The target is ribonuclease M5 from Archaea.

Target sequence: MDYEQTLEELEEVLTELREENKTVPIIVEGDKDIAALRKLEMPGEIIRFNKGRSVPDFCDIIAQKHKNIILLTDWDWRGNRLCLSIKKHLENYVNCNLKYREVFTKRSICRTVEGLPSWIETLKNKIHPE

Starting binder sequence: NNKLPYGKGGLPPMSEEDVEMLKYAARFAEEAEKDPYISPNFLKDTKEMIEFLEKALDEKPLTQDQYELSVEVRDRLKVIKKRALAQ

The predicted pose of the binder on its target:
Amino acid sequence: MDYEQTLEELEEVLTELREENKTVPIIVEGDKDIAALRKLEMPGEIIRFNKGRSVPDFCDIIAQKHKNIILLTDWDWRGNRLCLSIKKHLENYVNCNLKYREVFTKRSICRTVEGLPSWIETLKNKIHPE
Amino acid sequence: NNKLPYGKGGLPPMSEEDVEMLKYAARFAEEAEKDPYISPNFLKDTKEMIEFLEKALDEKPLTQDQYELSVEVRDRLKVIKKRALAQ
């Protein structure tokens, strides 16, 4: 893995994500994901998927309030199932941006949003061993 | 030609979402085969992917391509699971 190229791409994507999040909410799975995104300085609305609510019910609420979302469920097996289910339910009502999730999936050894801050710190330490 | 002759049972054919999950499982197996260590989270996912594939093979009508890929990926994941349980 080219650590410098990976960190550069992740930082570029994070810069774009911060800018878009100013006006577009990010959908995550849990409170630890919210905390991770705040450590990464996301300035805008972050919405947690409510485990006590069905995917259709959650998506109905999202569609009532938003025309655009950033979909950032975890990229493990369960998170991918949730991502596909949310996208399916919203596909005719809300523009779902998965661009950032796709990059994180490709460039991270972690498989959760929660793990991103630690992965980025690991990359920095590998590039700057001193 | 559009027949679903493989697999058995009374569940609906694979949805578009099921096909994407099959593709995910194939990529996961390929990546996990390259990794000498399987973390506990990877082991849990491996078990769940095997369950998904076995249910599809037993209970869903499948195309030839879906059947062949499901068998291949399930068998690869079982090897990965056995390796993980031995470490």

Every structure and every effect on binding described here comes from computation, not from experiment.

The first candidate carries F42D, in the binder's second helix, where the phenylalanine lies against R111 in a target loop. The prediction for F42D: a better binder than the starting design. The aspartate forms a salt bridge with R111, which suggests that this arginine is better served here by an opposite charge than by an aromatic face. The replacement is kept, and this design becomes the baseline.

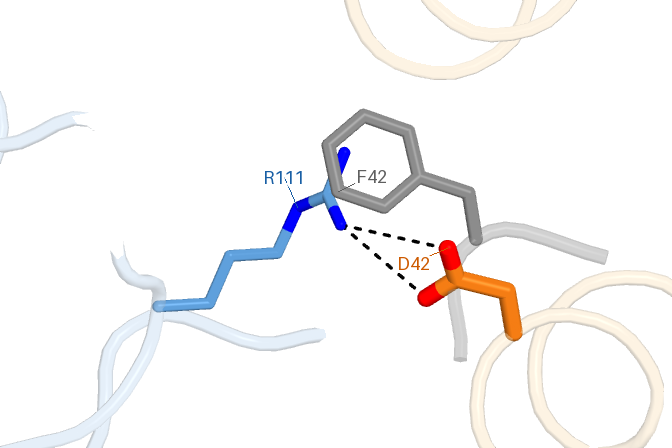
F42D beside target R111, with the old side chain in gray, the new one in orange and the target in blue. Only one of the repeated predictions is pictured each time, with dashes for its possible hydrogen bonds; some don't hold up in repeat predictions, and the text doesn't count them.

Farther along that helix, F52K puts a lysine in place of a ring that rests against target W77. The binder bearing F52K is predicted to underperform the baseline by a wide margin. It cannot be placed on the target with confidence, so there are no new contacts to read. A flexible, charged chain is probably a poor substitute for a flat ring next to the indole.

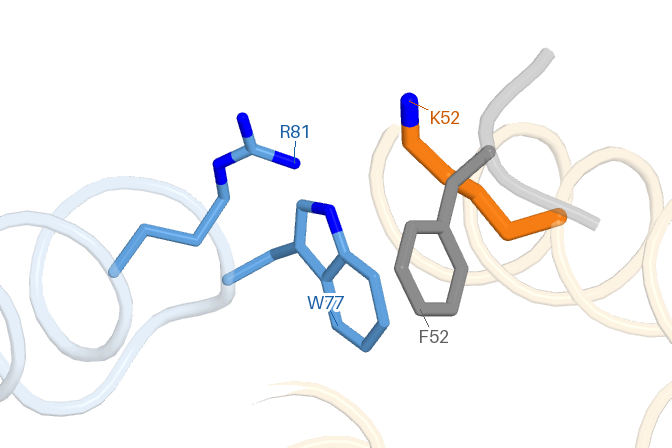
F52K, with target W77 and R81.

Binder D45 also touches target W77, and it sits close to the like charge of target D76. D45N removes the charge while keeping nearly the same shape. The replacement sharply reduces predicted affinity for the target, and no reliable bound arrangement emerges. One might have expected relief from the repulsion, but the carboxylate apparently supplies something that an amide cannot.

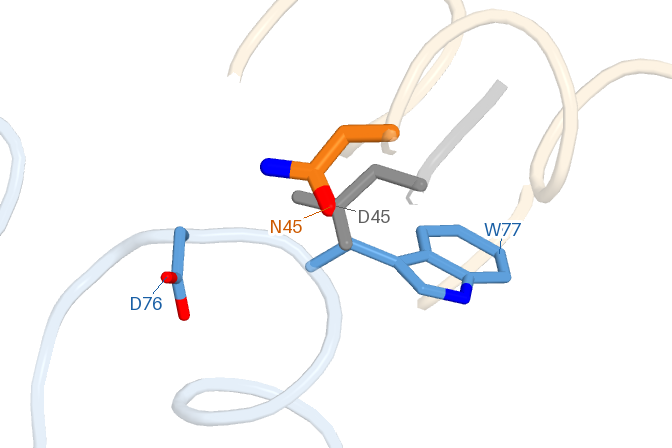
D45N, with target D76 and W77.

D45V puts a small, branched hydrophobic residue at the same spot, where the aspartate lies by target D76 and W77. The computed result: a much worse binder. The model finds no convincing way to seat it. Valine gives up all of the aspartate's polar chemistry and is not especially comfortable in a helix, and either could contribute.

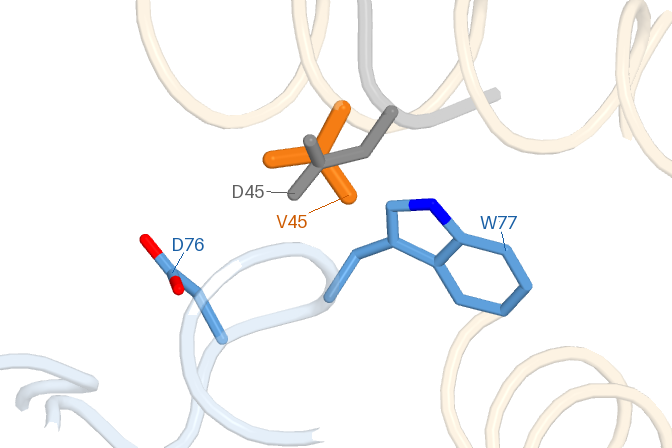
D45V, with target D76 and W77.

Back at binder position 52, F52R exchanges the phenyl ring on target W77 for an arginine, whose flat guanidinium group can stack on aromatic rings. The binder bearing F52R falls far short of the baseline in the prediction, and its position on the target is uncertain. As with lysine, the likely reading is that a long cation cannot replace the fit of the phenyl ring.

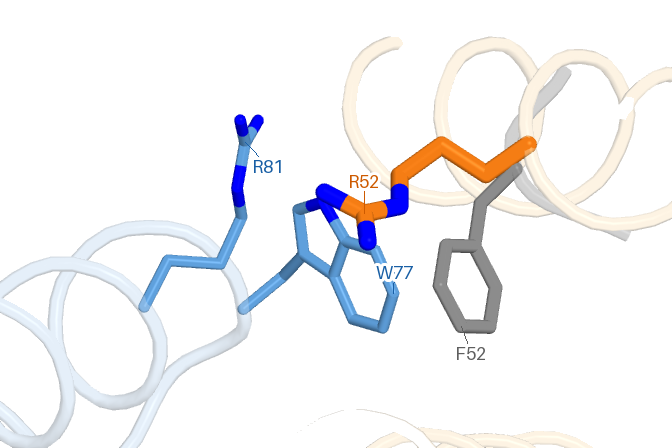
F52R, with the variant laid onto the earlier design's pose and target W77 and R81 drawn.

One helical turn away, binder M49 is another neighbor of target W77, and M49I keeps it hydrophobic while changing its shape. This replacement greatly lowers the modelled affinity. There is no trustworthy complex to inspect, but methionine is slender and can bend around an indole, whereas isoleucine branches right beside the backbone. Hydrophobicity alone does not seem to be enough here.

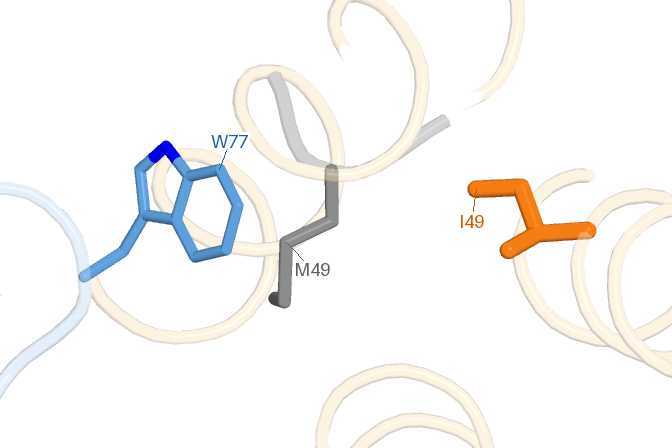
M49I, with the variant superimposed on the earlier design's pose next to target W77.

In the binder's first helix, E17H replaces a glutamate that leans on K88 in a target helix. E17H, as modelled: a far weaker binder. No dependable docking arrangement is found. The nearby target surface carries R81 as well as K88, so losing an acid that complements those positive charges is a plausible cause.

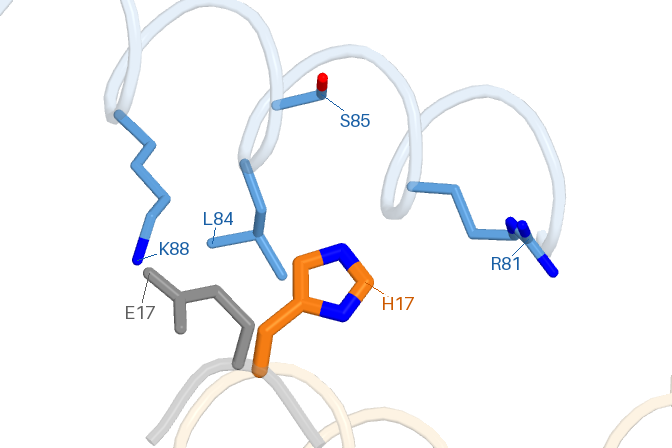
E17H, with target R81, L84, S85 and K88.

D35M changes a binder loop residue that has no consistent contact with the target. The binder bearing D35M is predicted to outperform the baseline. The methionine only grazes target R111, which is too little to explain the gain with any assurance, and an indirect effect on the loop is possible. D35M joins F42D in the baseline.

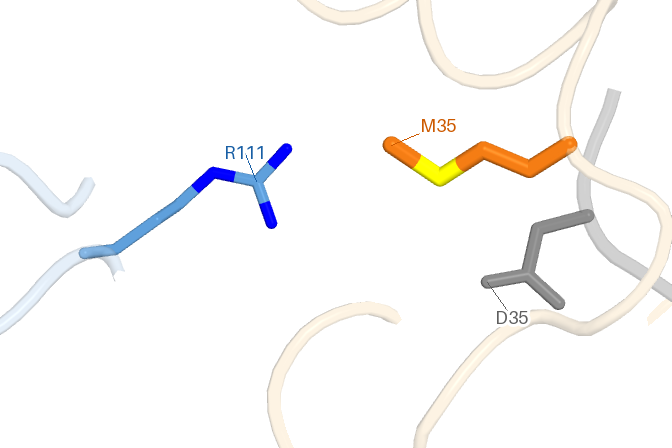
D35M, with target R111.

In this baseline, binder D45 hydrogen bonds to the backbone of target W77, while still packing against that residue and lying near target D76. D45E keeps the acid and lengthens it by one methylene. The replacement strongly reduces computed affinity. Yet the glutamate retains the hydrogen bond and the W77 packing, adds a salt bridge to target R111, and now presses against D76. Bringing two acids into direct contact may be costly, though the contacts alone do not account for so large a loss. Charge without the right reach appears insufficient.

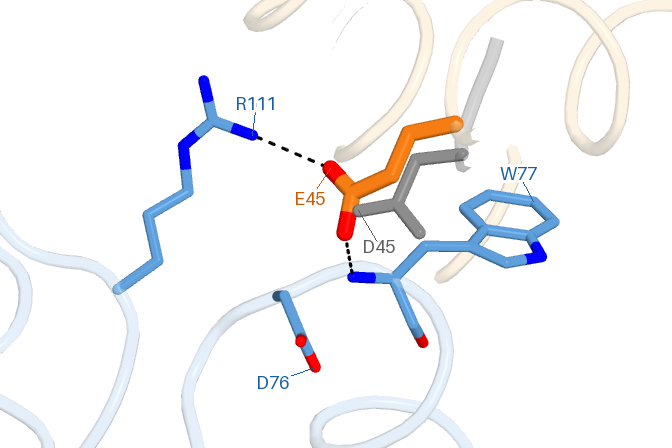
D45E, with target D76, W77 and R111.

Binder F28, in the first helix, lies against target R111, and F28D offers that arginine an aspartate instead. The predicted outcome: a much poorer binder, with no well-defined placement on the target. The same exchange helped at position 42, so the setting matters. With D42 already paired to R111, another acid may add little, while removing the ring probably costs packing against the arginine and perhaps within the binder.

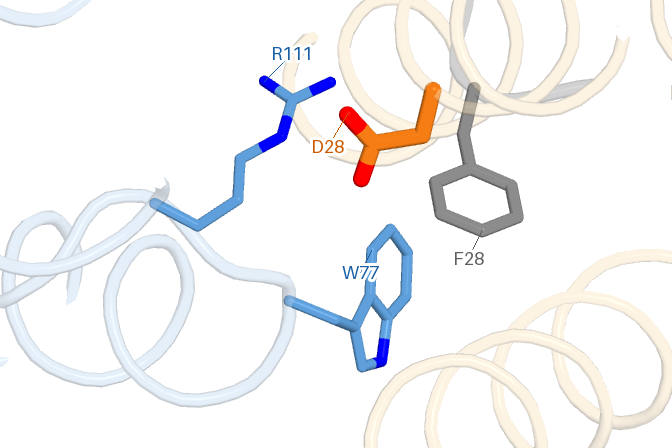
F28D, with target W77 and R111.

F52M replaces the binder's ring on target W77 with a side chain that is flexible but still nonpolar. The binder bearing F52M is expected to do far worse than the baseline. Methionine does reach W77, but elsewhere binder E17 loses touch with target K88, and binder Y24 with target D76. Taken with lysine and arginine, this suggests that the rigid shape of phenylalanine helps set how the whole binder sits.

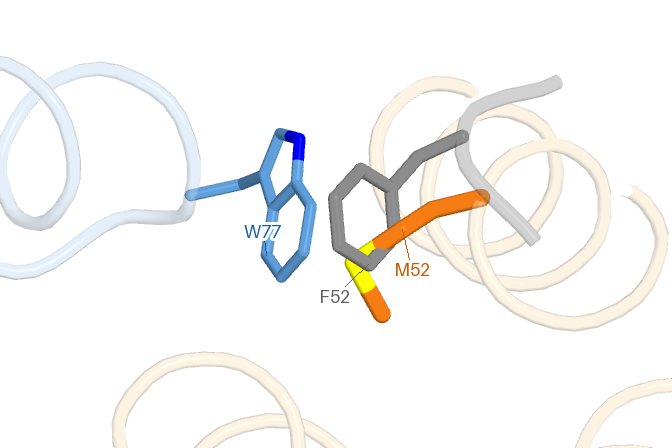
F52M, with target W77.

D45L substitutes leucine, similarly branched but nonpolar, for the binder aspartate that lies near target D76 and bonds to the W77 backbone. The replacement cuts predicted affinity severely. Leucine still touches W77 but cannot make the hydrogen bond. Binder Y24 also loses its D76 contact and its own bond to the W77 backbone, bonding to target N80 instead, and binder E17 parts from target K88. Asparagine, valine, glutamate and leucine all fare badly, so the position seems to need both the charge and the short length of aspartate.

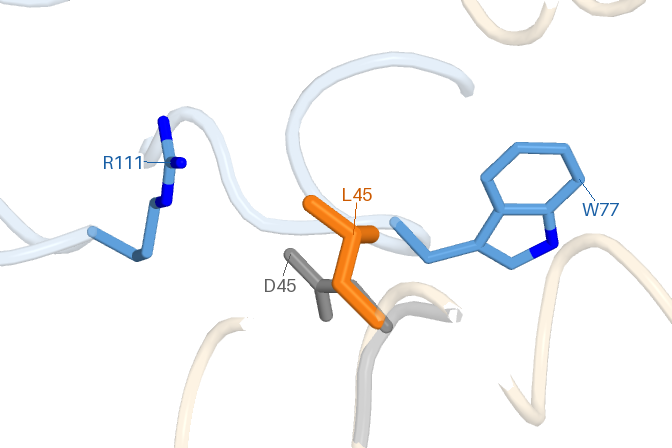
D45L, with the old binder laid onto the new pose and target W77 and R111 drawn.

Binder A25, in the first helix, just brushes target W77, and A25I puts considerably more hydrophobic bulk there. A25I, by computation: a far worse binder. The isoleucine does pack against W77, so the contacts offer no clear explanation. Perhaps the space around the indole is already full, and a branched side chain strains the neighboring packing.

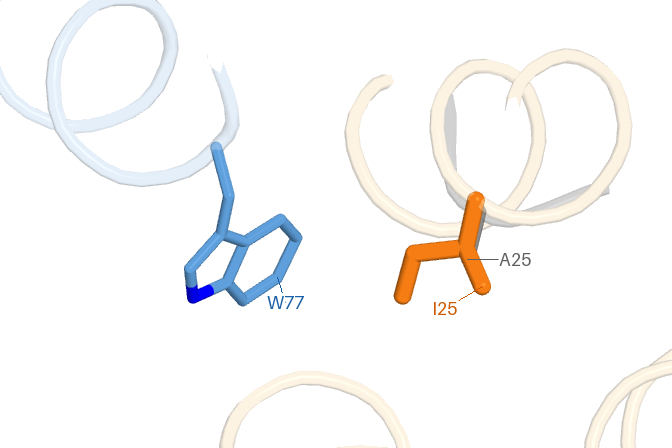
A25I, with target W77.

E48Y places an aromatic ring in the binder's second helix, where the glutamate flanks target W77. The binder bearing E48Y is predicted to perform about like the baseline. Tyrosine keeps the W77 contact and binder D42 gains packing against target R111, but binder Y24 loses its contact with target D76 and its bond to the W77 backbone. The gains and losses may simply cancel, and the baseline keeps E48.

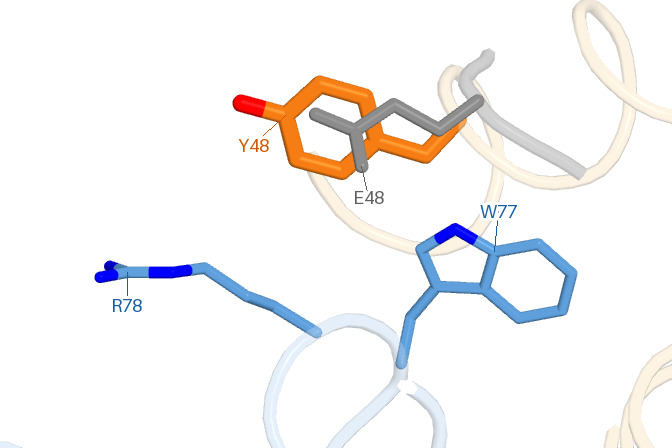
E48Y, with target W77 and R78.

Binder E20, in the first helix, makes only glancing contact with L84 on the target helix, and E20V gives that leucine a nonpolar neighbor. The replacement reduces modelled affinity for the target. Valine settles against L84, but binder Y24 again lets go of target D76 and loses its bond to the W77 backbone. A small hydrophobic contact apparently does not repay that disturbance, and valine's weak preference for helices may add to the cost.

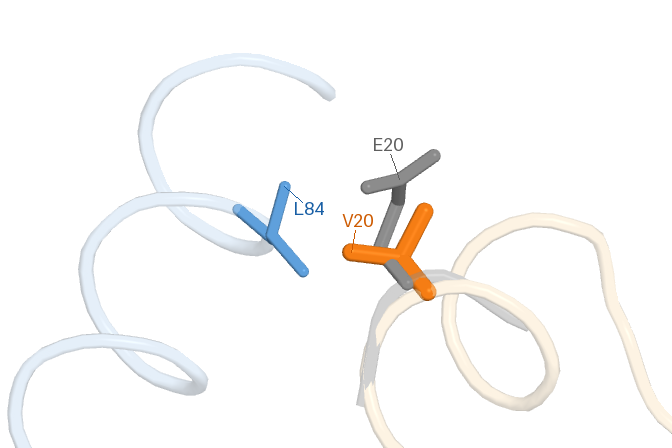
E20V, with target L84.

Near the beginning of the binder's second helix, N41H replaces an asparagine that makes no lasting contact with the target. The prediction for N41H: a better binder. The histidine lies against target D76 and hydrogen bonds to it. The imidazole probably has the reach that asparagine lacked, and it gives a polar partner to a target carboxylate that sits near the binder's own D45. N41H is carried forward with F42D and D35M.

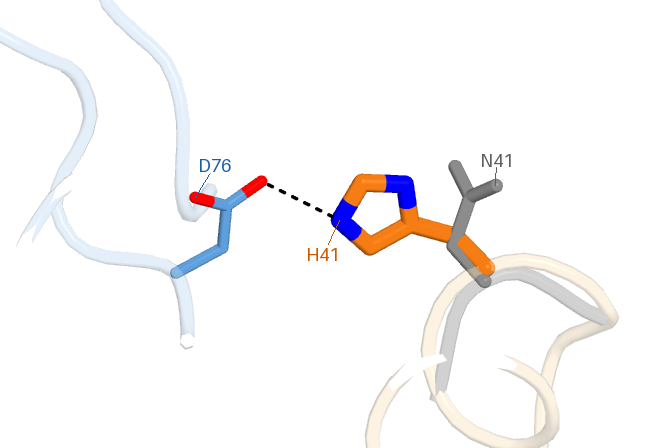
N41H, with target D76.

E17R reverses the charge of the binder glutamate that rests on target K88. The binder bearing E17R is predicted to underperform the baseline. The arginine lies along target R81 and L84 instead and hydrogen bonds to target S85, but this brings its positive charge close to that of R81. Repulsion may outweigh the added contacts, and the histidine result is also consistent with this basic patch preferring an acid. E17 stays.

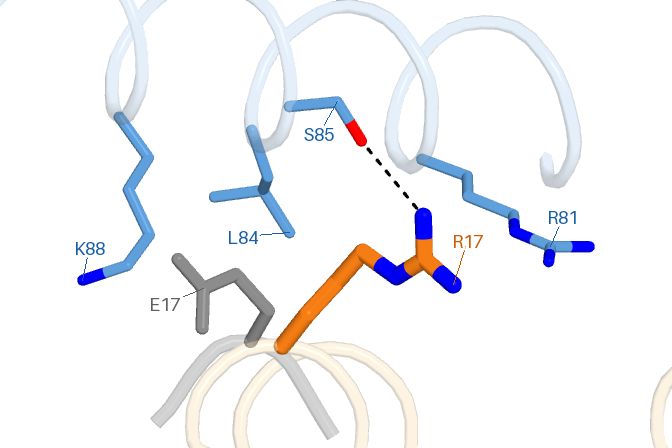
E17R, with target R81, L84, S85 and K88.

The best design overall combines D35M, N41H and F42D. It is predicted to bind far better than the starting design, and its interface is modelled with confidence.

Final binder sequence: NNKLPYGKGGLPPMSEEDVEMLKYAARFAEEAEKMPYISPHDLKDTKEMIEFLEKALDEKPLTQDQYELSVEVRDRLKVIKKRALAQ

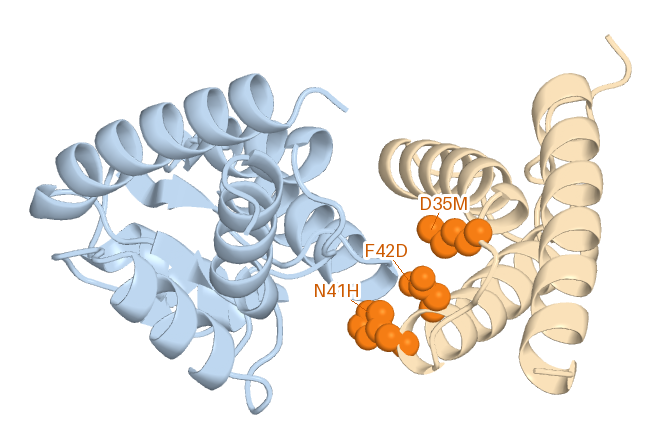
The whole final complex, with the target in pale blue, the binder in pale orange and the side chains that differ from the start as orange spheres.

What the predictions favor against this target is, above all, a closely fitted surround for its W77. On the binder, that means a phenyl ring at 52, a pliable methionine at 49, a small residue at 25, and aspartate at 45 to bond to the tryptophan's backbone. Position 48 is more forgiving, accepting glutamate or tyrosine. Binder M21 spans target W77, N80, R81 and L84, and binder Y24 bonds to the backbone of target W75 and W77. Both look central, although neither is varied here.

Around that core, the predictions favor matching the target's charged residues: an aspartate at binder 42 and a ring at 28 for R111, a hydrogen-bonding histidine at 41 for D76, and a glutamate at 17 by K88. Methionine is preferred to aspartate at binder 35, for reasons that remain unclear. They disfavor positive charge at 17 or 52, branched bulk at 25 or 49, any of the tested departures from aspartate at 45, and hydrophobic contact at 20 that comes at the expense of Y24's hold on the target loop.